Side-chain substitutions in a nanobody designed against a HigA antidote protein

A tyrosine on one of the target's helices, together with a leucine, an arginine and an alanine, formed the patch where a phenylalanine of our nanobody came to rest. The target was a bacterial addiction module antidote protein of the HigA family. All the structures and binding effects we describe were predicted by a model, and none was measured in a laboratory.

The target sequence: MKKKLLNVHPGELLREEFLTPLGITAYRLAKGARLPHQRVNEILKERRGITAETDLHLCAYLGLEPGYWLRAQLAYDLREAINTIGPKVKASIKPLQAA

The starting nanobody: QVQLQESGGGLVQPGGSLRLSCAASGFTFRLYAMSWVRQAPGKGLEVVSDVFHGRGRIYYADSVRGRFTISRDNAKNTLYLQMNSLKPEDTAVYYCAKEAQFSVFGEFDYRGPGTQVTVSS

Folding the sequences together gives this model.
């Protein structure tokens, strides 16, 4: 059984490195970023990913450049996929041969 | 500009202790995984320990587990390595390294100039 590499979900990053240090509740985040409370809670529980729309709202509220959360989501998704299906995909698909 | 500056290296006897520090600037320290990496004479780079952002999970190489303790102080932008029970095979240049933002493979984008640790009778 393959050991899971350490991975940091965008919800963990948001919770541990933004909300906790700033003393901001999930409720205040949702209200300030104008996002549905359920969506914010699901992200913080690491049960929902961050879409481009959500990224824009979070970045605007938190003072980050647009794309911050989307890039965090990309890195997370790719590492998870590499950890789970990466070896099978690589073994089963031949690269395109140029001329 | 990202800057990383190690200190605290030196000559110690086997069984001794040293505490390395790394002062970081030019980036938001708390948002990045940070690592100690070493290079023994004539050998490649070895990741000694990582400390991650978020929940702060920690990795140790098997060769140092139980003897070395990594820590970070996000308020002071400083990474530490407490090295106890030092052995001659711990002799190396020790580098502080910053993981690239949102790395998939754990690659580093910056490292410091390093500090020499020599363990010798």
């Amino acid at each position: 059984m393959k050991k899971k590499l350490l991975n940091v979900h965008p919800g963990e990053l948001l919770r541990e490195e933004f909300l906790t240090p700033l003393g901001i509740t999930a409720y205040r985040l949702a209200k300030g970023a104008r996002l549905p409370h359920q969506r914010v809670n699901e992200i913080l529980k690491e049960r929902r990913g961050i879409t481009a729309e959500t990224d824009l709202h979070l970045c605007a509220y938190l003072g980050l450049e647009p794309g911050y959360w989307l890039r965090a989501q990309l890195a997370y998704d790719l590492r998870e996929a590499i950890n789970t299906i990466g070896p099978k995909v690589k073994a089963s698909i031949k690269p395109l041969q140029a001329a | 500009q990202v800057q990383l500056q190690e200190s605290g290296g030196g000559l110690v006897q086997p069984g001794g202790s040293l505490r390395l520090s790394c002062a970081a600037s030019g980036f938001t320290f708390r948002l990045y995984a940070m690592s100690w990496v070493r290079q023994a004479p004539g050998k490649g780079l070895e990741v000694v320990s990582d400390v991650f952002h978020g929940r702060g999970r920690i990795y140790y190489a098997d060769s140092v587990r139980g003897r070395f303790t990594i820590s970070r102080d996000n308020a002071k932008n400083t990474l530490y390595l407490q090295m106890n029970s030092l052995k001659p095979e711990d002799t190396a240049v020790y580098y502080c390294a910053k993981e690239a933002q949102f790395s998939v493979f754990g690659e580093f984008d910056y490292r410091g100039p390093g500090t020499q640790v020599t363990v010798s009778s």

Residues are numbered sequentially along each chain, not by an antibody scheme. At the start, the binder's CDR1 lay against target Glu17 and Phe18. CDR2 met the target loop from Leu6 to Val8 and the helical residues Glu12 and Glu17, while CDR3 reached target Leu13 and the helical stretch from Tyr68 to Ile82. Each mutant was made from the current lead, the best-scoring nanobody up to that point.

Mutant 1. Leu31Lys/Phe102Tyr scored far below the starting design. Binder Leu31, in CDR1, had rested against target Glu17 and Phe18, and binder Phe102, in CDR3, against target Leu13, Tyr68, Arg71 and Ala72. The mutant could not be placed reliably. A charge or a hydroxyl may have been costly to bury at these largely nonpolar contacts, but their effects could not be separated.

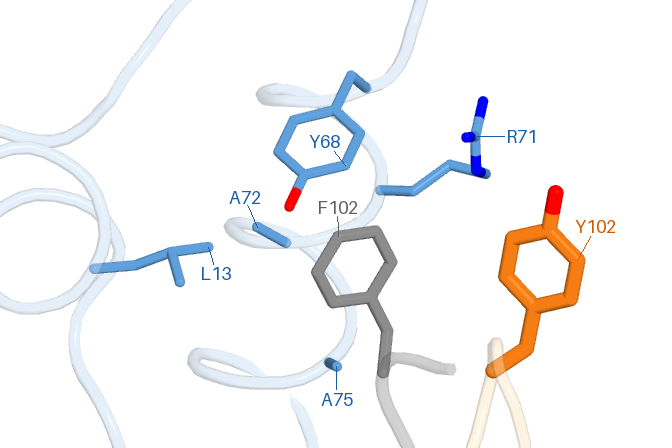
Phe102Tyr laid onto the earlier design's pose, with the old side chain gray, the new one orange and target Leu13, Tyr68, Arg71 and Ala72 blue. Only one of the repeated predictions is pictured each time, with dashes for its possible hydrogen bonds; a bond that most other predictions lack is treated as absent in the text.

Mutant 2. His53Tyr/Gly54Leu, in CDR2, scored about level with the starting design, which remained the current lead. Tyr53 touched target Leu13, whereas the histidine had touched Val8 and Glu17. Leu54 spread over target Val8, Glu12, Leu13, Glu16 and Glu17, but lacked the glycine's backbone hydrogen bond to Glu17. Binder Gln101 gained a hydrogen bond to target Arg71, and binder Arg57 lost one to target Asn7, so gains and losses may have cancelled.

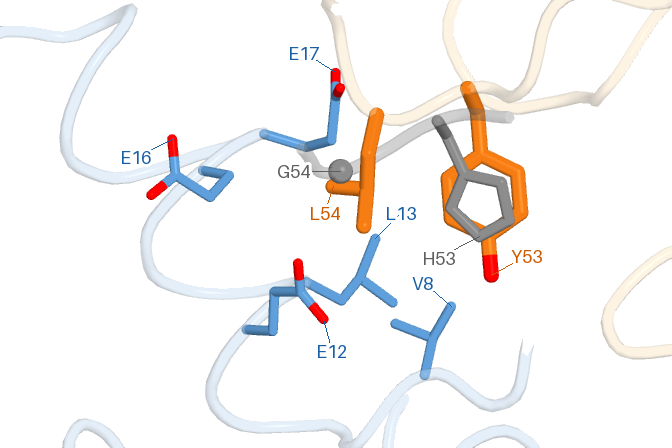
His53Tyr/Gly54Leu with target Val8, Glu12, Leu13, Glu16 and Glu17.

Mutant 3. Phe105Leu was superior by the score and became the current lead. The CDR3 phenylalanine had leaned on target Ile82, while the leucine only grazed Leu5 and Ile82. Such light contact did not explain the gain, though a smaller nonpolar side chain may have let the loop settle more easily.

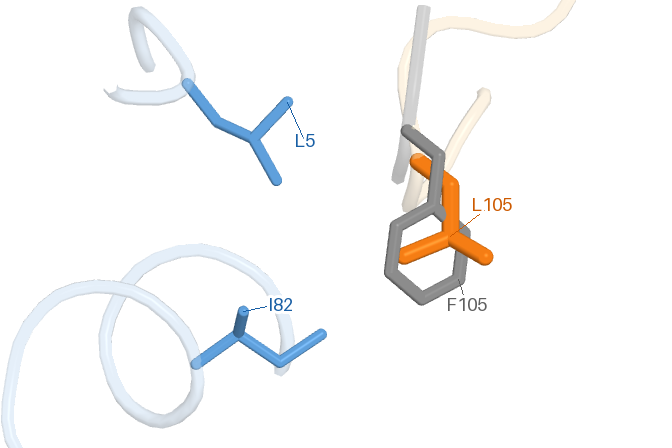
Phe105Leu beside target Leu5 and Ile82.

Mutant 4. With Leu31Tyr/Gly54Thr, the design scored far below the current lead, and no dependable complex emerged. A tyrosine may have been too large for the leucine's place against target Glu17 and Phe18. Equally, a branched threonine may have disturbed the backbone hydrogen bond from binder Gly54 to target Glu17.

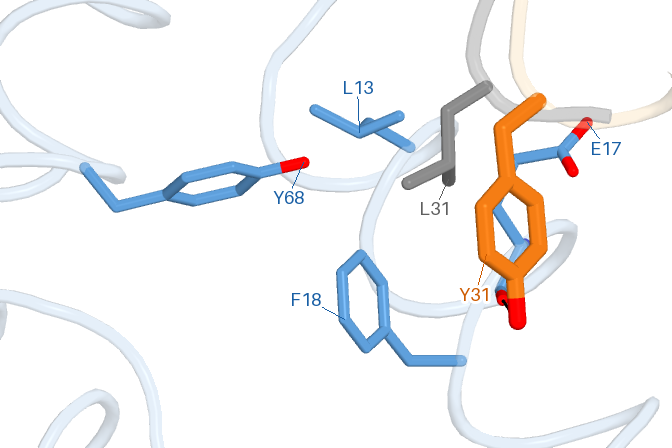
Leu31Tyr with target Leu13, Glu17, Phe18 and Tyr68.

Mutant 5. Leu31Ile, on its own, was far inferior by the score. The leucine's contacts with target Glu17 and Phe18 gave way to an uncertain placement of the whole binder. Isoleucine has the same size and nonpolar character but branches closer to the backbone, which suggested that shape mattered here beyond hydrophobicity.

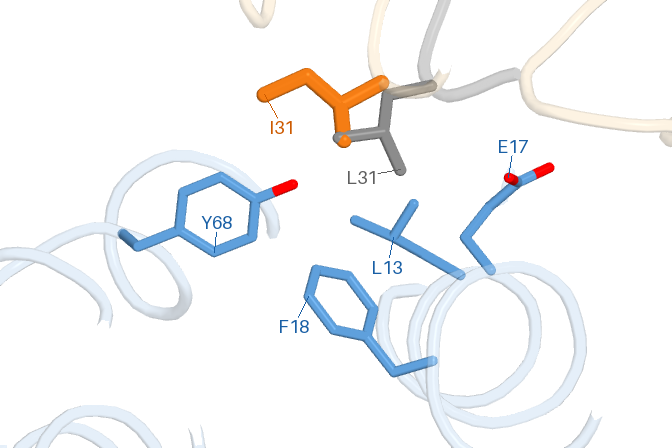
Leu31Ile near target Leu13, Glu17, Phe18 and Tyr68.

Mutant 6. Leu105Val scored far below the current lead. The shorter valine still brushed target Leu5 but no longer reached Ile82. That seemed too small a loss to explain so large a drop, and branching next to the backbone may also have altered the shape of CDR3.

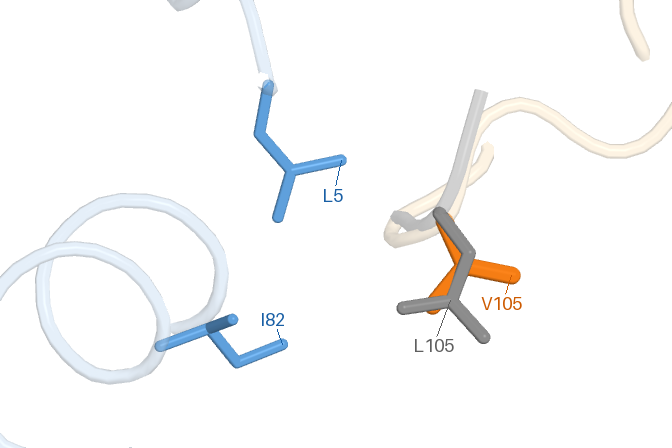
Leu105Val with target Leu5 and Ile82.

Mutant 7. His53Tyr, this time alone, scored above the current lead and was carried forward. The tyrosine kept the histidine's contacts with target Val8 and Glu17 and added Leu13, while binder Gln101 gained a hydrogen bond to target Arg71. The larger ring probably covered this nonpolar patch more fully. In hindsight, Gly54Leu may have masked that benefit in mutant 2.

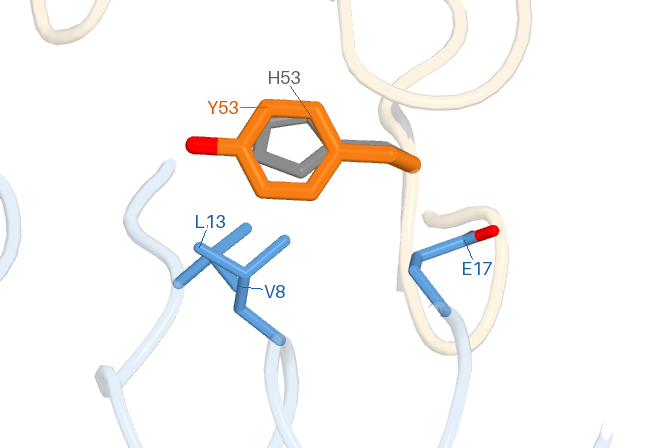
His53Tyr alongside target Val8, Leu13 and Glu17.

Mutant 8. Gly54Tyr/Leu105Ile proved far inferior by the score, and the model could not settle on a pose. A bulky ring had replaced the glycine whose backbone bonded to target Glu17, and an isoleucine the leucine near target Leu5 and Ile82. Crowding in CDR2 or valine-like branching in CDR3 could have been responsible.

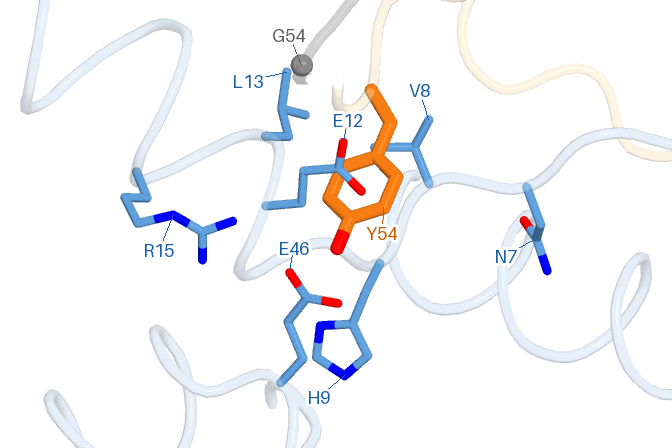
Gly54Tyr laid onto the earlier design's pose, with target residues including Val8, Glu12 and Leu13.

Mutant 9. Leu31Arg/Ser103Glu scored below the current lead. Arg31 only skimmed target Glu17 and gave up Phe18, whereas Glu103, in CDR3, kept the serine's backbone hydrogen bond to target Arg79. CDR2 picked up contacts with target Leu6 and Asn7, but binder Arg30 and Gln101 lost hydrogen bonds, and binder Tyr53 left target Glu17. Poorer packing at position 31 was a plausible cause, though not an isolated one.

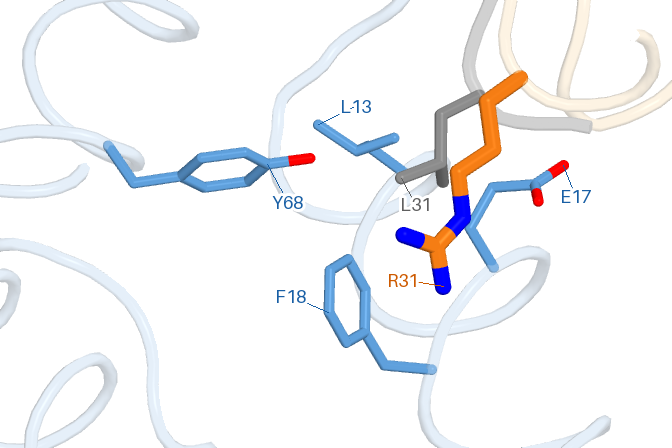
Leu31Arg with target Leu13, Glu17, Phe18 and Tyr68.

Mutant 10. Ile58Thr/Tyr59Gln, in CDR2, was superior by the score, and both substitutions were kept. Position 58 made only glancing contact with target Leu6 before and after. At position 59, the tyrosine had lain against target Lys3, and the glutamine lay against Leu6 instead. That shift may have suited the target's loop, although this pair alone could not assign the credit.

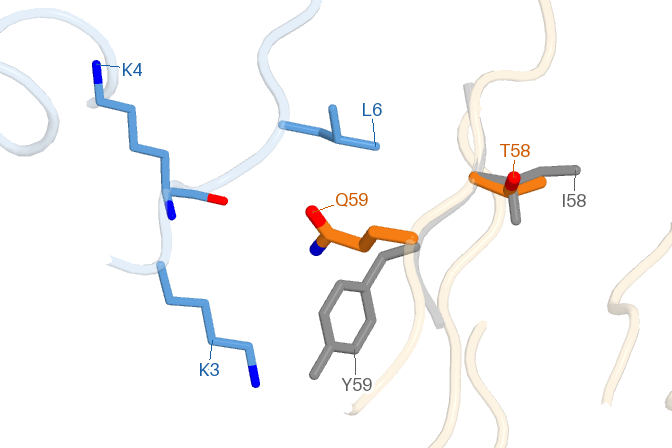
Ile58Thr/Tyr59Gln beside target Lys3, Lys4 and Leu6.

Mutant 11. The CDR3 pair Gln101Met/Phe102Leu scored far below the current lead. Met101 settled against target Tyr68, where the glutamine had lightly touched Tyr68 and Arg71. Leu102 retained target Tyr68, Arg71 and Ala72 and added a backbone hydrogen bond to Arg71, but lost Leu13. Perhaps it took the phenyl ring to span the whole patch, although removing the glutamine's polar group may also have mattered.

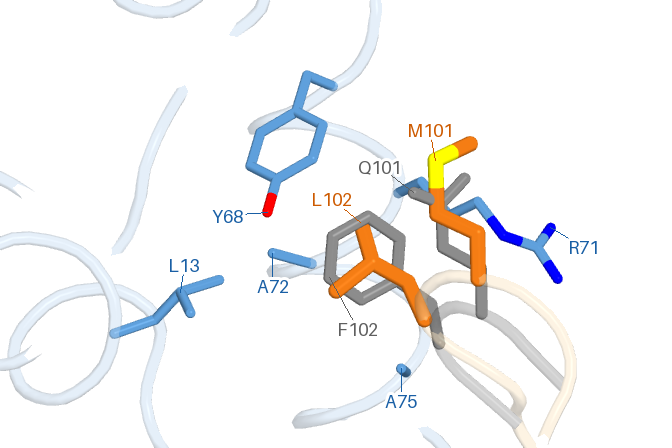
Gln101Met/Phe102Leu among target Leu13, Tyr68, Arg71 and Ala72.

Mutant 12. Arg30Asn/Phe52Ser scored above the current lead and took its place. In CDR1, Arg30 had made a salt bridge to target Glu17 and a hydrogen bond to its backbone; Asn30 hydrogen-bonded to that residue and nestled against it. In CDR2, Ser52 kept target Leu6 but released Val8. Binder Ser103 gained a hydrogen bond to target Arg79, while binder Tyr53 and Val104 lost touch with target Glu17 and Ala75, respectively. The smaller side chains may together have let the loops reseat.

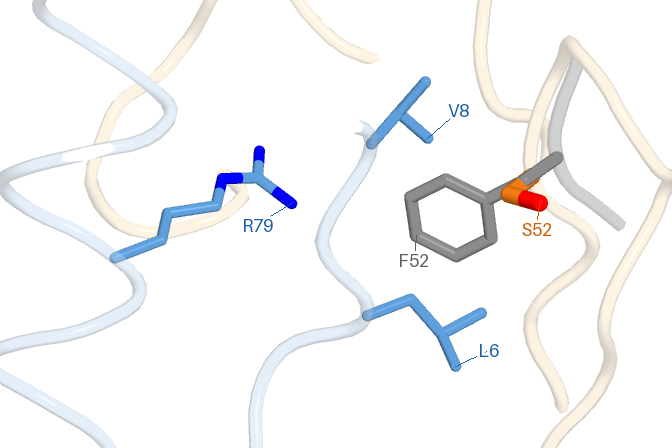
Phe52Ser with target Leu6, Val8 and Arg79.

Mutant 13. Leu31Pro/Tyr53Trp was inferior by the score, and by a wide margin. Pro31 touched target Leu13 and Glu17 but lost the leucine's contact with Phe18. Trp53 lay on target Glu17, away from the tyrosine's partners Val8 and Leu13. Binder Gln101 also lost its hydrogen bond to target Arg71. Both substitutions gave up nonpolar contacts, and gains elsewhere apparently did not compensate.

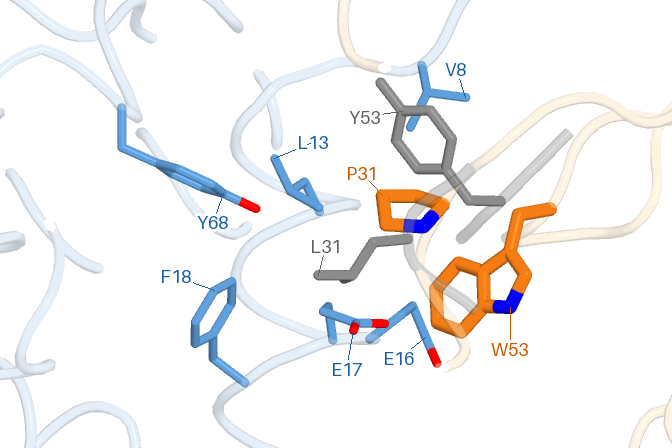
Leu31Pro/Tyr53Trp with target Val8, Leu13, Glu17 and Phe18.

Mutant 14. Gln59Val/Phe102Glu scored far below the current lead and yielded no trustworthy pose. Binder Gln59 had touched target Leu6 and hydrogen-bonded to the backbone of Lys4, a bond that a valine side chain cannot make. Glutamate at 102 put a charge in place of a well-packed ring, which was probably costly even with target Arg71 nearby.

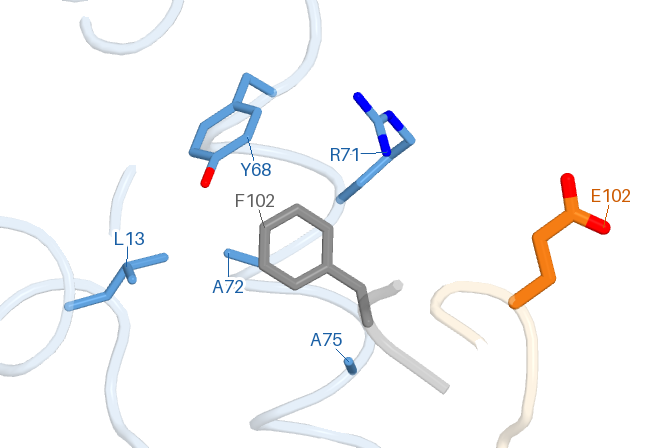
Phe102Glu laid onto the earlier design's pose, with target Leu13, Tyr68, Arg71 and Ala72.

Mutant 15. Taken alone, Gly54Leu was inferior by the score. The leucine exchanged the glycine's backbone hydrogen bond to target Glu17 for contact with Glu12 and Leu13. Although binder Val104 gained a backbone hydrogen bond to target Arg79, binder Leu31, Tyr53 and Arg55 lost target Phe18, Leu13 and Glu16, respectively. A side chain here seemed to make its contacts at the expense of existing ones.

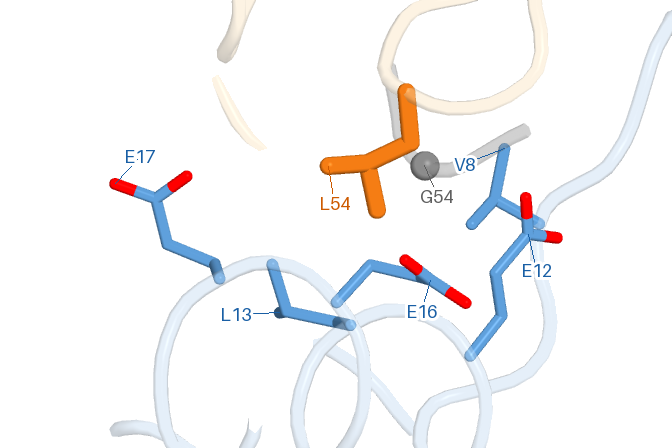
Gly54Leu near target Val8, Glu12, Leu13, Glu16 and Glu17.

Mutant 16. Phe102Ile scored far below the current lead. Without the ring that had linked target Leu13 to Tyr68, Arg71 and Ala72, the binder had no reliable placement. This single substitution isolated position 102 and suggested that it needed the reach and flat face of phenylalanine as well as its nonpolar character.

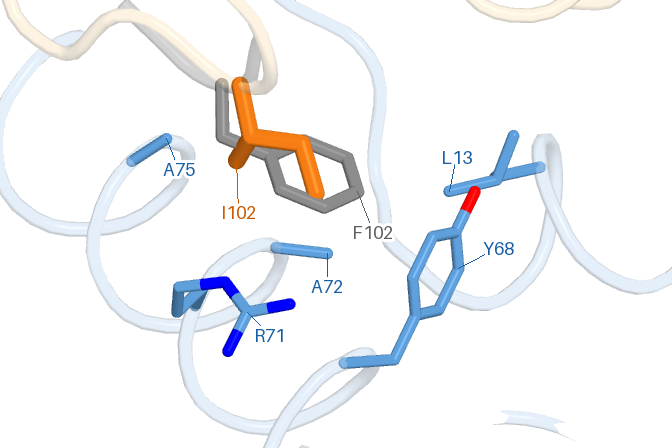
Phe102Ile among target Leu13, Tyr68, Arg71 and Ala72.

Mutant 17. Ser103Trp was far inferior by the score. The serine had hydrogen-bonded to target Arg79 through both backbone and side chain, and the mutant's pose was too uncertain to read. Tryptophan removed the hydroxyl and added considerable bulk, which may have kept CDR3 from approaching the helix.

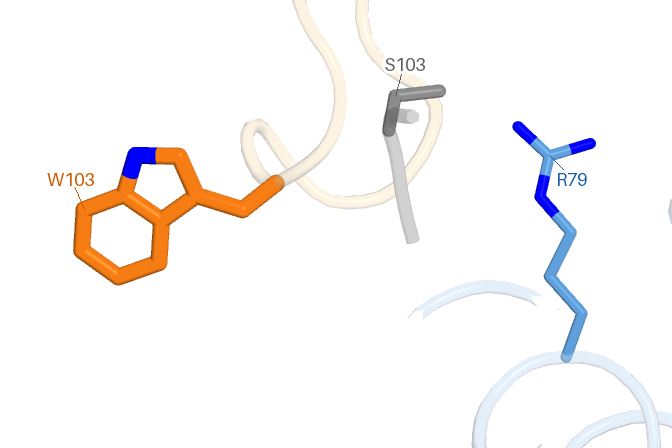
Ser103Trp laid onto the earlier design's pose, beside target Arg79.

Mutant 18. Together, Gly54Leu/Gln59Tyr scored far below the current lead. Leu54 touched target Val8, Glu12, Leu13 and Glu17, with the same losses of backbone bonding and neighbouring contacts as in mutant 15. Tyr59 turned to target Lys3, giving up Leu6 and the hydrogen bond to Lys4. Since the drop exceeded that for Gly54Leu alone, glutamine appeared to be the better fit at 59.

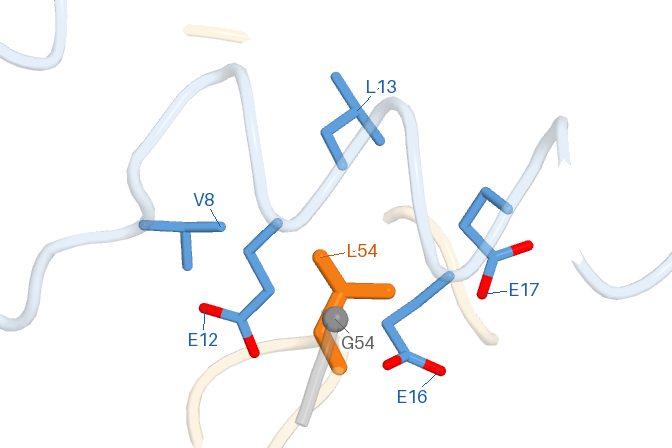
Gly54Leu with target Val8, Glu12, Leu13, Glu16 and Glu17.

Mutant 19. Tyr53Phe/Phe102Gln came out far inferior by the score. Phe53 preserved the tyrosine's contacts with target Val8 and Leu13. Gln102 hydrogen-bonded to target Arg71 and the backbone of Tyr68, but lost the ring's packing against Leu13 and Tyr68, and binder Gln101 lost its bond to target Arg71. The contacts pointed to position 102, where polar bonds seemed a poor exchange for aromatic packing, though the missing hydroxyl at 53 could have contributed.

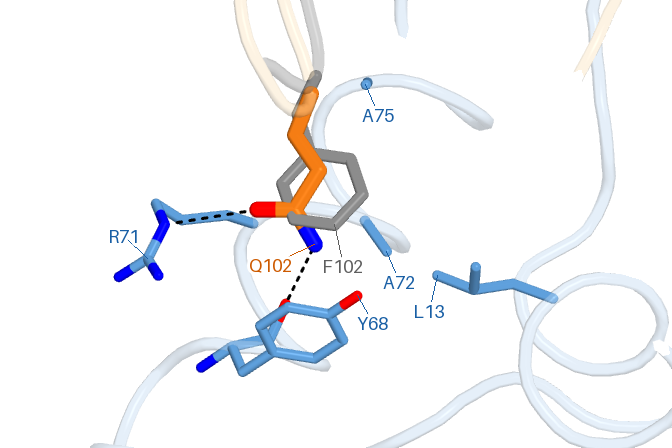
Phe102Gln with target Leu13, Tyr68, Arg71 and Ala72.

The best design overall was mutant 12, which carried Arg30Asn/Phe52Ser/His53Tyr/Ile58Thr/Tyr59Gln/Phe105Leu. It scored far above the start, and its interface was predicted with confidence.

Its sequence: QVQLQESGGGLVQPGGSLRLSCAASGFTFNLYAMSWVRQAPGKGLEVVSDVSYGRGRTQYADSVRGRFTISRDNAKNTLYLQMNSLKPEDTAVYYCAKEAQFSVLGEFDYRGPGTQVTVSS

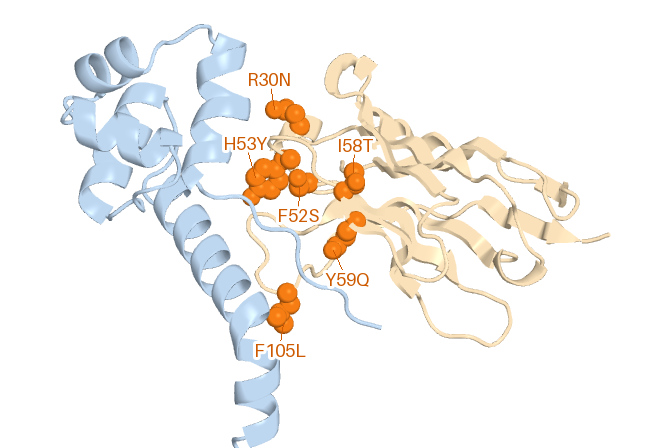
The whole final complex, with the target pale blue, the binder pale orange and the side chains that differ from the start as orange spheres.

So what did this target want from a binder? The predictions favored a closely fitted nonpolar core: phenylalanine at binder position 102 across target Leu13, Tyr68, Arg71 and Ala72, leucine at 31 against target Glu17 and Phe18, and tyrosine at 53 over target Val8 and Leu13. They favored glycine at 54, with its backbone bonded to target Glu17, a small serine at 103 facing target Arg79, and leucine at 105 despite its slight contact.

Around that core, the favored design offered polar partners. Binder Asn30 bonded to target Glu17, binder Gln59 to the backbone of target Lys4, and binder Gln101 to target Arg71. Salt bridges joined binder Arg55 and Arg57 to target Glu12, and binder Glu99 to target Arg79, though those positions were never varied. Binder Asn30, Ser52 and Thr58 were supported only as members of pairs.

The predictions argued against added bulk at 54 or 103, branching next to the backbone at 31 or 105, and giving up the phenyl ring at 102. Neither a chemically similar side chain nor extra contacts guaranteed better predicted binding, and the designs that fared best left Leu31, Gly54 and Phe102 in place.